# Substitutions in a nanobody against a DNA ligase BRCT domain

The target was the BRCT domain of DNA ligase from *Mesoplasma florum*.

Target sequence: NTESTISEKSFVITGTLSESRDYFKDIIELNNGKVIGSVSKKTDYVLAGENAGSKLTKAEELNVKVINEEEFFAILKGE

Starting nanobody, numbered sequentially along the chain: QVQLQESGGGLVQSGGSLRLSCAASRNILLFKDIGWYRQAPGNQRELVASINYLGRTDYVDSVKGRFTISRDIAENTVYLQMNSLNPEDTAVYYCKGTDISARERADYWGKGTQVTVSS

Modelled complex:
Amino acid sequence: NTESTISEKSFVITGTLSESRDYFKDIIELNNGKVIGSVSKKTDYVLAGENAGSKLTKAEELNVKVINEEEFFAILKGE
Amino acid sequence: QVQLQESGGGLVQSGGSLRLSCAASRNILLFKDIGWYRQAPGNQRELVASINYLGRTDYVDSVKGRFTISRDIAENTVYLQMNSLNPEDTAVYYCKGTDISARERADYWGKGTQVTVSS
Repeated sequence: NTESTISEKSFVITGTLSESRDYFKDIIELNNGKVIGSVSKKTDYVLAGENAGSKLTKAEELNVKVINEEEFFAILKGE
Repeated sequence: QVQLQESGGGLVQSGGSLRLSCAASRNILLFKDIGWYRQAPGNQRELVASINYLGRTDYVDSVKGRFTISRDIAENTVYLQMNSLNPEDTAVYYCKGTDISARERADYWGKGTQVTVSS
């Protein structure tokens, strides 16, 4: 658990992904990441799907790293 | 290259027990599910038991109460405890894992381990 590439990392999920929000939330939490509702300067990642809205805009304004689904799984797998 | 390797098969008398192991070369939480399948000569490969990434299990009716699927995340291993075996359980048992990524959704299969239950 503590060896996960996303351990202690915080995520905001926005937009439409290939699976439900809960699917990604479960994966993040099982790998010791955290899912939060609002983007702040302390947010590690915004996981953005299609038609992402104001949370994506906020991430860009605050220079929070934005990743897509493919990048998320690459990070998770250590690639 | 994801690899799944089964072990623990063998010859056992009716009423006996065996424990199968499926060792993964990848963190088993990176599979949406991992399952045990079996194939007897002349038959199609059939699901026996599965465990998903949340730890939820499912069993085919013919093995409920006799077989238990479990996992050890630290060892990257999934087990099938098989109790009260009978000759109808004789088959090659395969481990299958499905990738956690929705877009890749690849299936990975082990090479199988023979289980033979004598009368």

Every structure and binding outcome here came from a computational prediction, and none was measured in an experiment.

## 1. Tryptophan in place of Tyr53

The binder's Tyr53, in CDR2, packed against the target's Tyr23 and Leu30, both in helices. With tryptophan there, the mutant scored below the baseline, the best design so far and at this point the starting nanobody.

The complex could not be placed with confidence, so there were no new contacts to interpret. The larger double ring may have fitted poorly where a single ring had lain.

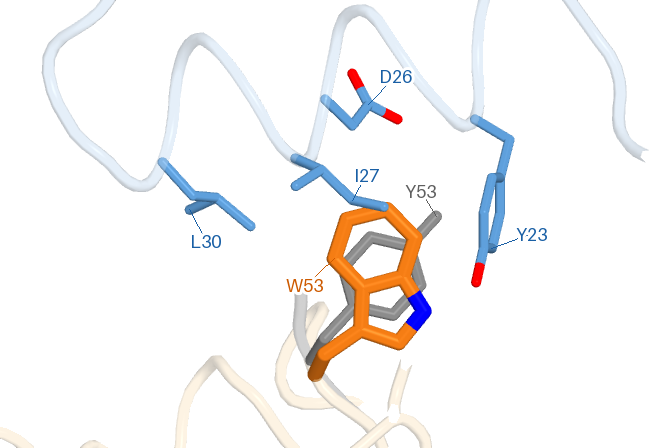
Tryptophan (orange) in place of the binder's Tyr53 (gray), with the target's Tyr23, Asp26, Ile27 and Leu30 (blue). Dashes in these pictures mark polar contacts in a single prediction; the text counts only contacts that most of the models share.

## 2. Proline in place of Ser101

In the binder's CDR3, Ser101 rested against the target's Phe73. Substituting proline gave a mutant that scored far below the baseline.

No reliable binding arrangement emerged. Proline restricts the backbone and removes an amide hydrogen, and either effect could have disturbed neighboring Ile100, whose backbone hydrogen-bonded to the target's Tyr23.

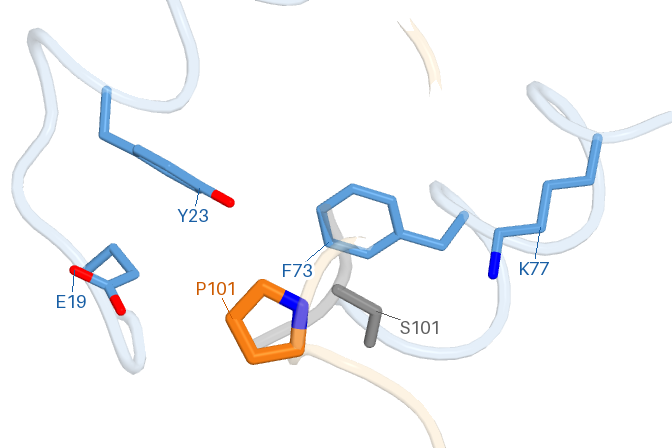
Proline in place of the binder's Ser101, with the target's Glu19, Tyr23, Phe73 and Lys77.

## 3. Phenylalanine in place of Arg103

Arg103, also in CDR3, only grazed the target's Ser18 and Glu69. The phenylalanine mutant scored about level with the baseline and was not kept.

The ring packed against the target's Glu70, while the binder's Ala102 lost contact with the target's Glu19. One modest contact seems to have been traded for another.

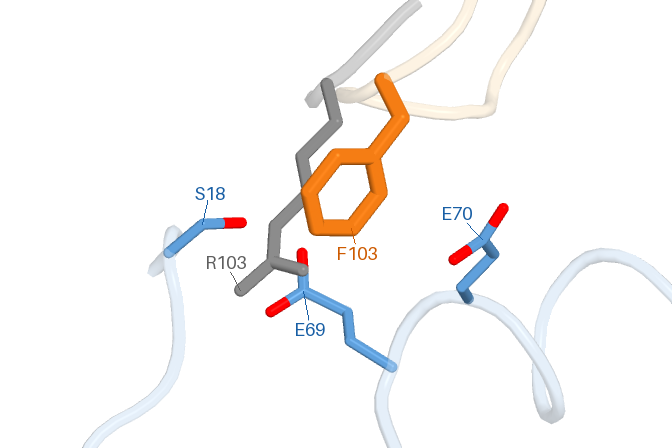
Phenylalanine in place of the binder's Arg103, with the target's Ser18, Glu69 and Glu70.

## 4. Methionine in place of Leu30, isoleucine in place of Tyr53, tyrosine in place of Arg105

The binder's Leu30, in CDR1, packed on the target's Leu76 and Lys77. Its Tyr53 lay against the target's Tyr23 and Leu30, and its Arg105, in CDR3, formed a salt bridge with the target's Glu19. Together, the three substitutions scored below the baseline.

The mutant's position on the target was uncertain. Each CDR had changed at a contacting residue, so the loss could not be assigned to any one of them.

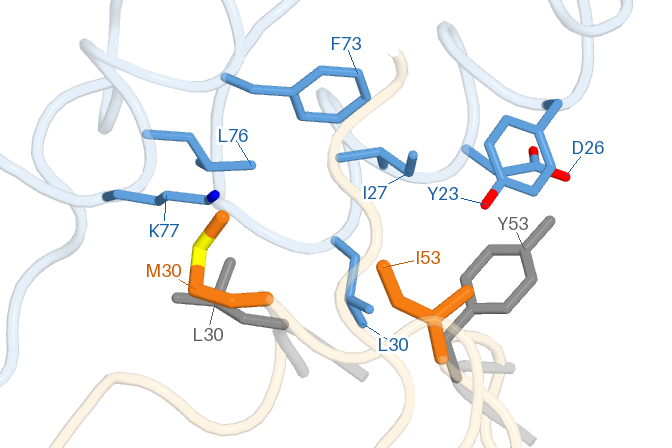
Isoleucine in place of the binder's Tyr53 and methionine in place of its Leu30, with the target's Tyr23, Asp26, Ile27, Leu30, Phe73, Leu76 and Lys77.

## 5. Serine in place of Ile100

The binder's Ile100, in CDR3, packed against the target's Ile27 and Phe73 and made a backbone hydrogen bond to its Tyr23. With serine, the design scored far below the baseline.

The prediction gave no dependable complex. Serine could in principle make the same backbone bond, so the likelier cause was the missing hydrophobic bulk. A small polar side chain cannot cover those greasy target residues as isoleucine does.

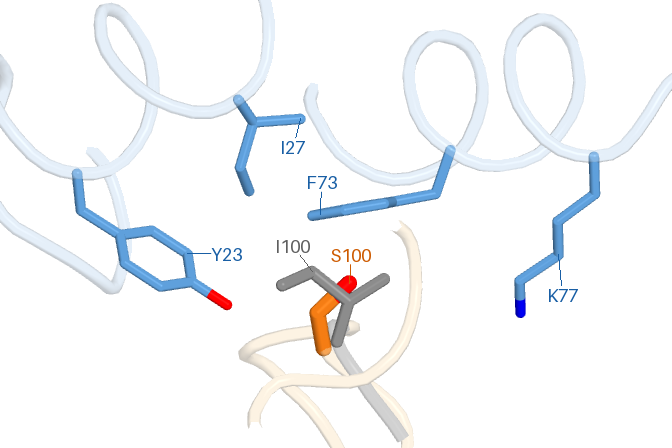
Serine in place of the binder's Ile100, with the target's Tyr23, Ile27, Phe73 and Lys77.

## 6. Serine in place of Glu104

Glu104 in the binder's CDR3 formed a salt bridge with the target's Lys77. The serine mutant scored much the same as the baseline, which stayed in place.

Ser104 made no lasting contact with the target. The bridge was apparently dispensable, perhaps because the binder's Asp99 also paired with Lys77.

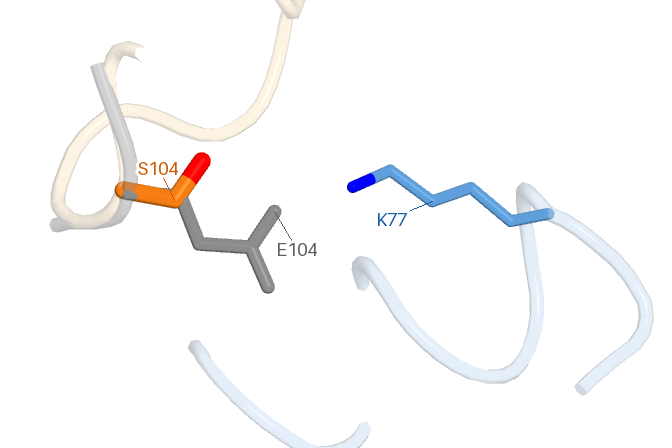
Serine in place of the binder's Glu104, with the target's Lys77.

## 7. Leucine in place of Arg105

The binder's Arg105 paired with Glu19, in a loop of the target. Leucine scored neither clearly above nor clearly below the baseline, and it was not adopted.

Leu105 had no consistent target contact, but the binder's Arg103 gained a salt bridge with the target's Glu69. That may have compensated, or the original bridge may have been worth little, as is common for ion pairs exposed to water.

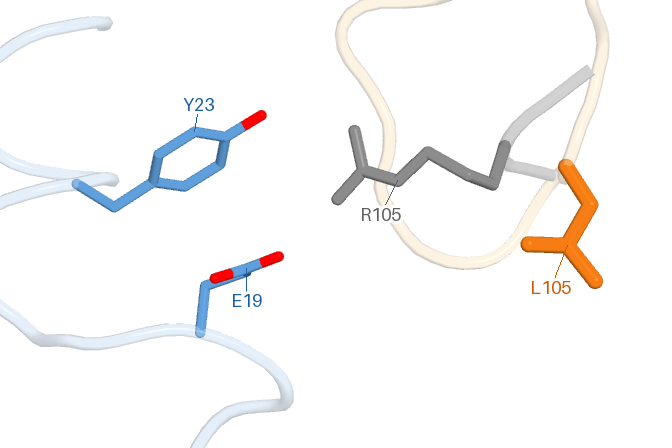
Leucine in place of the binder's Arg105, with the target's Glu19 and Tyr23.

## 8. Aspartate in place of Ser101

The binder's Ser101, against the target's Phe73, was next changed to aspartate. This mutant scored far above the baseline and replaced it.

Asp101 still packed on Phe73, and the differences lay elsewhere. The binder's Lys32, in CDR1, gained a salt bridge with the target's Glu19 and packed on its Tyr23, while the binder's Arg103 settled against the target's Ser18. The bridges from the binder's Glu104 and Arg105 disappeared.

Aspartate's own contact did not explain so large a gain. It may have favored a better-fitting CDR3 shape, or suited the positive charge of the target's nearby Lys77, although it formed no salt bridge there.

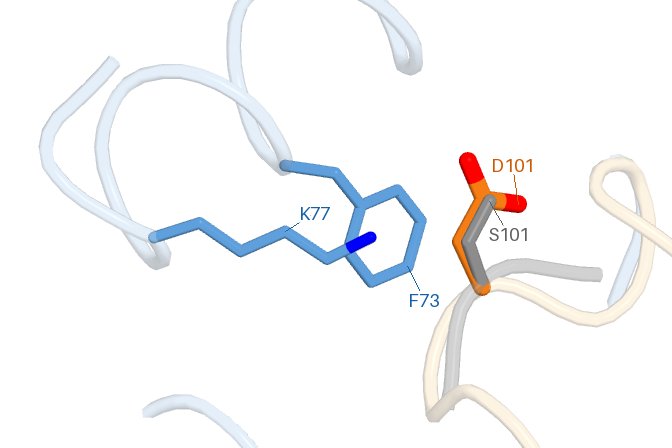
Aspartate in place of the binder's Ser101, with the target's Phe73 and Lys77.

## 9. Serine in place of Tyr53, methionine in place of Leu54, tyrosine in place of Asp101

In the new baseline, the binder's Tyr53 spanned the target's Tyr23, Asp26, Ile27 and Leu30. Its neighbor Leu54 touched the target's Asp26, and Asp101 touched the target's Phe73. The triple mutant scored below the baseline.

Ser53 barely reached the target's Leu30. Met54 packed on the target's Asp26 and Ile27, and Tyr101 on its Glu69, Glu70 and Phe73. The binder's Lys32 came off the target's Tyr23, and its Arg103 left Ser18 and Glu69. Losing the ring at 53 or the aspartate at 101 could have outweighed the added packing, but the effects were not separated.

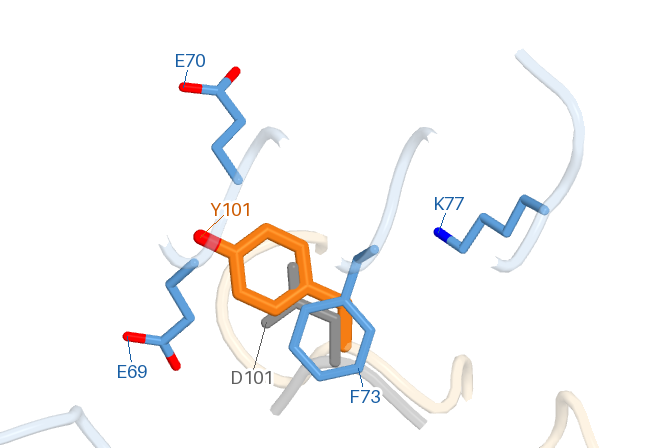
Tyrosine in place of the binder's Asp101, with the target's Glu69, Glu70, Phe73 and Lys77.

## 10. Proline in place of Ala102

Ala102 in the binder's CDR3 touched only the target's Glu19. Proline scored above the baseline and was carried forward alongside Asp101.

Pro102 kept that contact and also packed on the target's Tyr23 and Phe73, although the binder's Lys32 lost its packing on Tyr23. Proline rings sit well against aromatic side chains, and this one may also have stiffened the loop in a useful shape. The contrast with position 101 suggested that the effect of proline depended closely on its place in the loop.

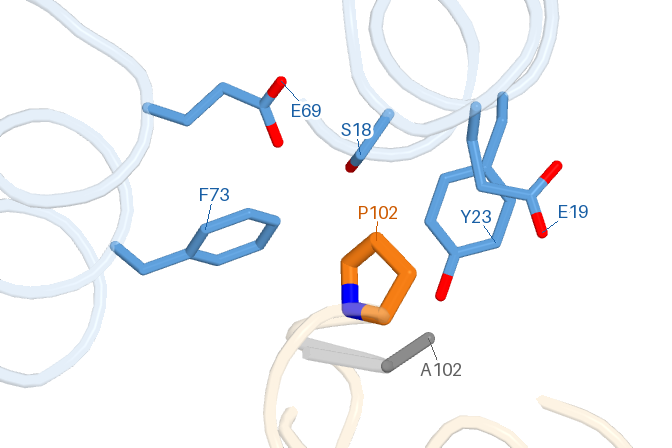
Proline in place of the binder's Ala102, with the target's Ser18, Glu19, Tyr23, Glu69 and Phe73.

## 11. Phenylalanine in place of Tyr53, asparagine in place of Asp58, leucine in place of Glu104

The binder's Tyr53 now packed on the target's Tyr23, Ile27 and Leu30. Its Asp58, in CDR2, had no steady target contact, and its Glu104 only brushed the target's Lys77. The combination scored above the baseline, and all three substitutions were kept.

Phe53 retained the tyrosine's contacts and added the target's Asp26. Asn58 stayed clear of the target, and Leu104 still only skimmed Lys77. The binder's Lys32 returned to the target's Tyr23, while its Arg103 lost a salt bridge with the target's Glu69.

A ring without a hydroxyl may have suited this largely hydrophobic patch, but removing two negative charges near an acidic target could also have helped. No mutant isolated the cause.

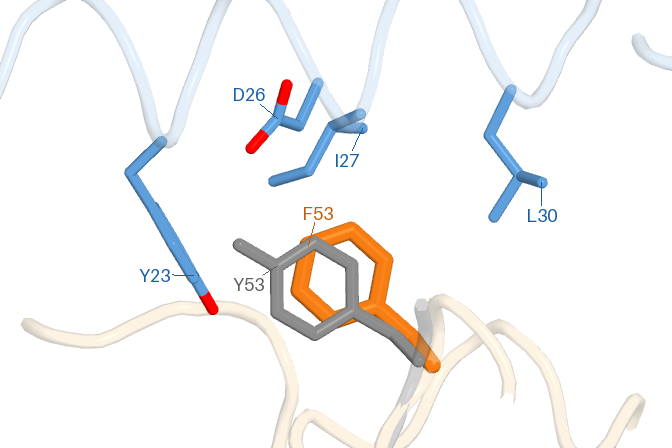
Phenylalanine in place of the binder's Tyr53, with the target's Tyr23, Asp26, Ile27 and Leu30.

## 12. Arginine in place of Asp101

The binder's Asp101 packed on the target's Phe73 and now lay near the like charge of its Glu69. Reversing the charge with arginine gave a design that scored far below the baseline.

Arg101 packed on Phe73 and on the target's Lys77, bringing positive charges together. The binder's Arg103 shifted from the target's Glu69 to Ser18, and its Leu29 and Lys32 lost their packing on the target's Leu30 and Tyr23, respectively. Repulsion from Lys77 and the extra bulk probably unsettled the interface.

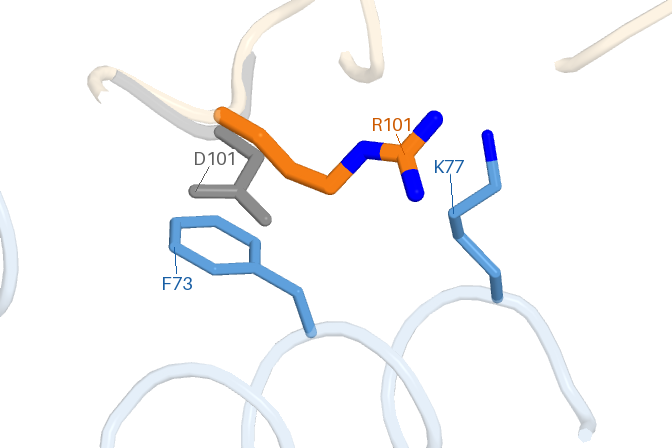
Arginine in place of the binder's Asp101, with the target's Phe73 and Lys77.

## 13. Arginine in place of Lys32, threonine in place of Asp101, aspartate in place of Leu104

The binder's Lys32 packed on the target's Tyr23, Asp101 lay on its Phe73 near Glu69, and Leu104 grazed its Lys77. This mutant scored far below the baseline.

Arg32 made only faint contact with Tyr23, and Asp104 had no steady partner. Thr101 kept Phe73 and hydrogen-bonded to Lys77. The binder's Arg105 gained a salt bridge with the target's Glu19 and a hydrogen bond to Tyr23, while its Arg103 left the target's Glu69 and Glu70. The new polar contacts did not rescue the design. Given the earlier results, losing Asp101 was a plausible but unproven cause.

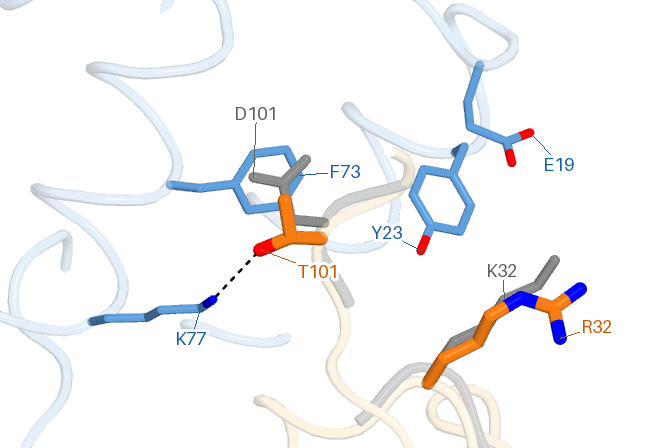
Threonine in place of the binder's Asp101 and arginine in place of its Lys32, with the target's Glu19, Tyr23, Phe73 and Lys77.

## 14. Arginine in place of Lys32

The binder's Lys32, packed against the target's Tyr23, was this time changed alone. Arginine scored on a par with the baseline and was not retained.

Arg32 kept the packing and added a salt bridge with the target's Glu19, and the binder's Ala74 gained a backbone hydrogen bond to the target's Asn1. Either long, basic side chain seemed acceptable. That pointed to positions 101 and 104 as the likelier source of the previous mutant's drop.

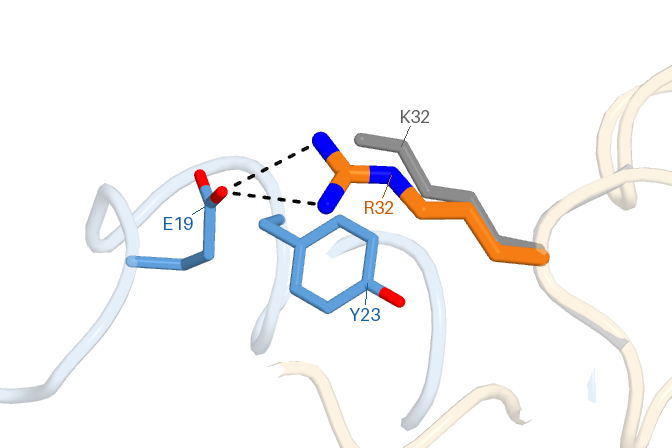
Arginine in place of the binder's Lys32, with the target's Glu19 and Tyr23.

## 15. Phenylalanine in place of Leu29

Leu29 in the binder's CDR1 packed on the target's Leu30. With phenylalanine, the design scored about the same, so the baseline stood.

Phe29 held that contact and also reached the target's Asn1. A chain terminus is often mobile, which may be why touching it brought no clear benefit.

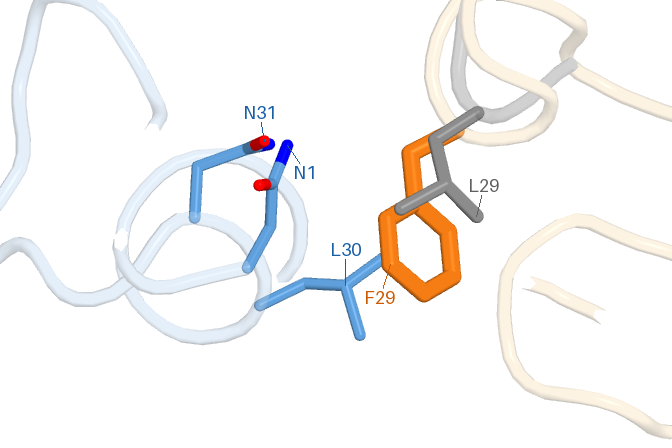
Phenylalanine in place of the binder's Leu29, with the target's Asn1, Leu30 and Asn31.

## 16. Glutamine in place of Asp99

The binder's Asp99, in CDR3, formed a salt bridge with the target's Lys77. Far below the baseline was where the glutamine mutant scored.

Gln99 hydrogen-bonded to Lys77, and the binder's Arg26 no longer lay close to that like charge. Neither made up for the loss. Unlike the bridge from position 104, this one seemed essential to the predicted binding, probably because of the negative charge, although glutamine's greater length may also have mattered.

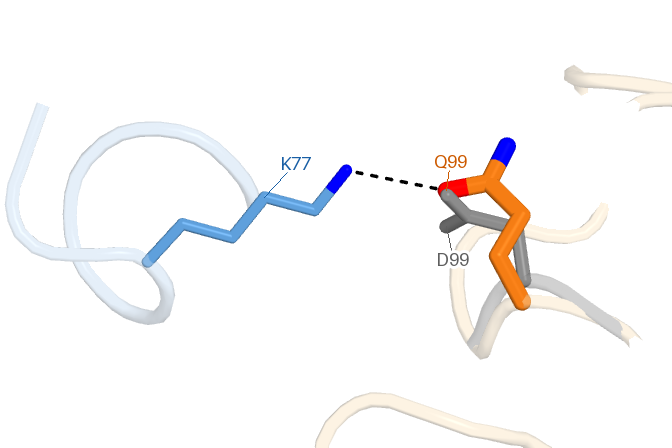
Glutamine in place of the binder's Asp99, with the target's Lys77.

## 17. Phenylalanine in place of Lys32, leucine in place of Asp99, asparagine in place of Arg103

The binder's Lys32 packed on the target's Tyr23, Asp99 paired with its Lys77, and Arg103 lay against its Glu69 and Glu70. Changing all three produced a mutant that scored far below the baseline.

No trustworthy placement was found. Removing the charge at 99 could have been enough, as the glutamine mutant suggested, but the other substitutions may have contributed.

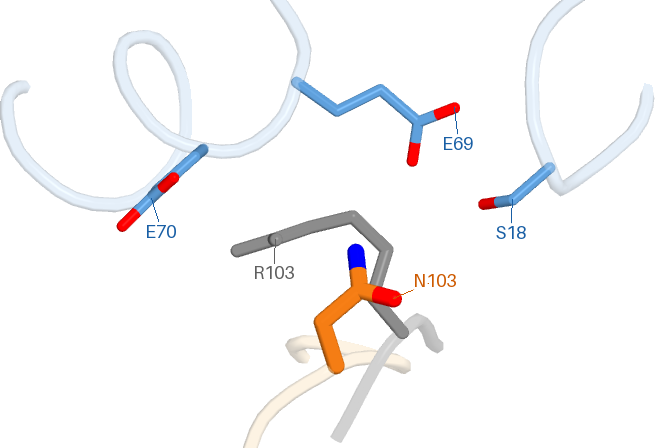
Asparagine in place of the binder's Arg103, with the target's Ser18, Glu69 and Glu70.

## The resulting design

The best design was mutant 11, which carried Phe53, Asn58, Asp101, Pro102 and Leu104. It scored far above the starting nanobody, and its interface was predicted with confidence.

Final sequence: QVQLQESGGGLVQSGGSLRLSCAASRNILLFKDIGWYRQAPGNQRELVASINFLGRTNYVDSVKGRFTISRDIAENTVYLQMNSLNPEDTAVYYCKGTDIDPRLRADYWGKGTQVTVSS

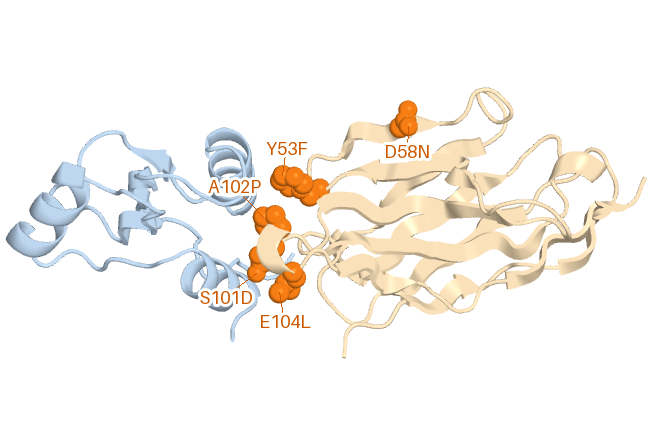
The whole final complex, with the target in pale blue, the binder in pale orange and the side chains that differ from the start as orange spheres.

## What the predictions favor against this target

The predictions favored a binder that covered the target's Tyr23, Ile27, Leu30 and Phe73 with hydrophobic groups and offered a negative charge to its Lys77. Binder positions 99 to 102 carried much of this: aspartate at 99 for the salt bridge, isoleucine at 100 against Ile27 and Phe73, aspartate at 101 on Phe73, and proline at 102 against Tyr23 and Phe73. A single aromatic ring suited position 53, with phenylalanine present in the best design. The binder's Leu30 and Leu54 added packing, though neither was tested alone.

Other binder positions were more forgiving. Position 29 accepted leucine or phenylalanine, and 32 accepted lysine or arginine. In the starting design, 103, 104 and 105 each gave up a charge with little effect, and extra contacts around the rim did not reliably improve predicted binding.

The changes to avoid in the binder were a neutral residue at 99, a small polar one at 100, proline or arginine at 101, and tryptophan at 53.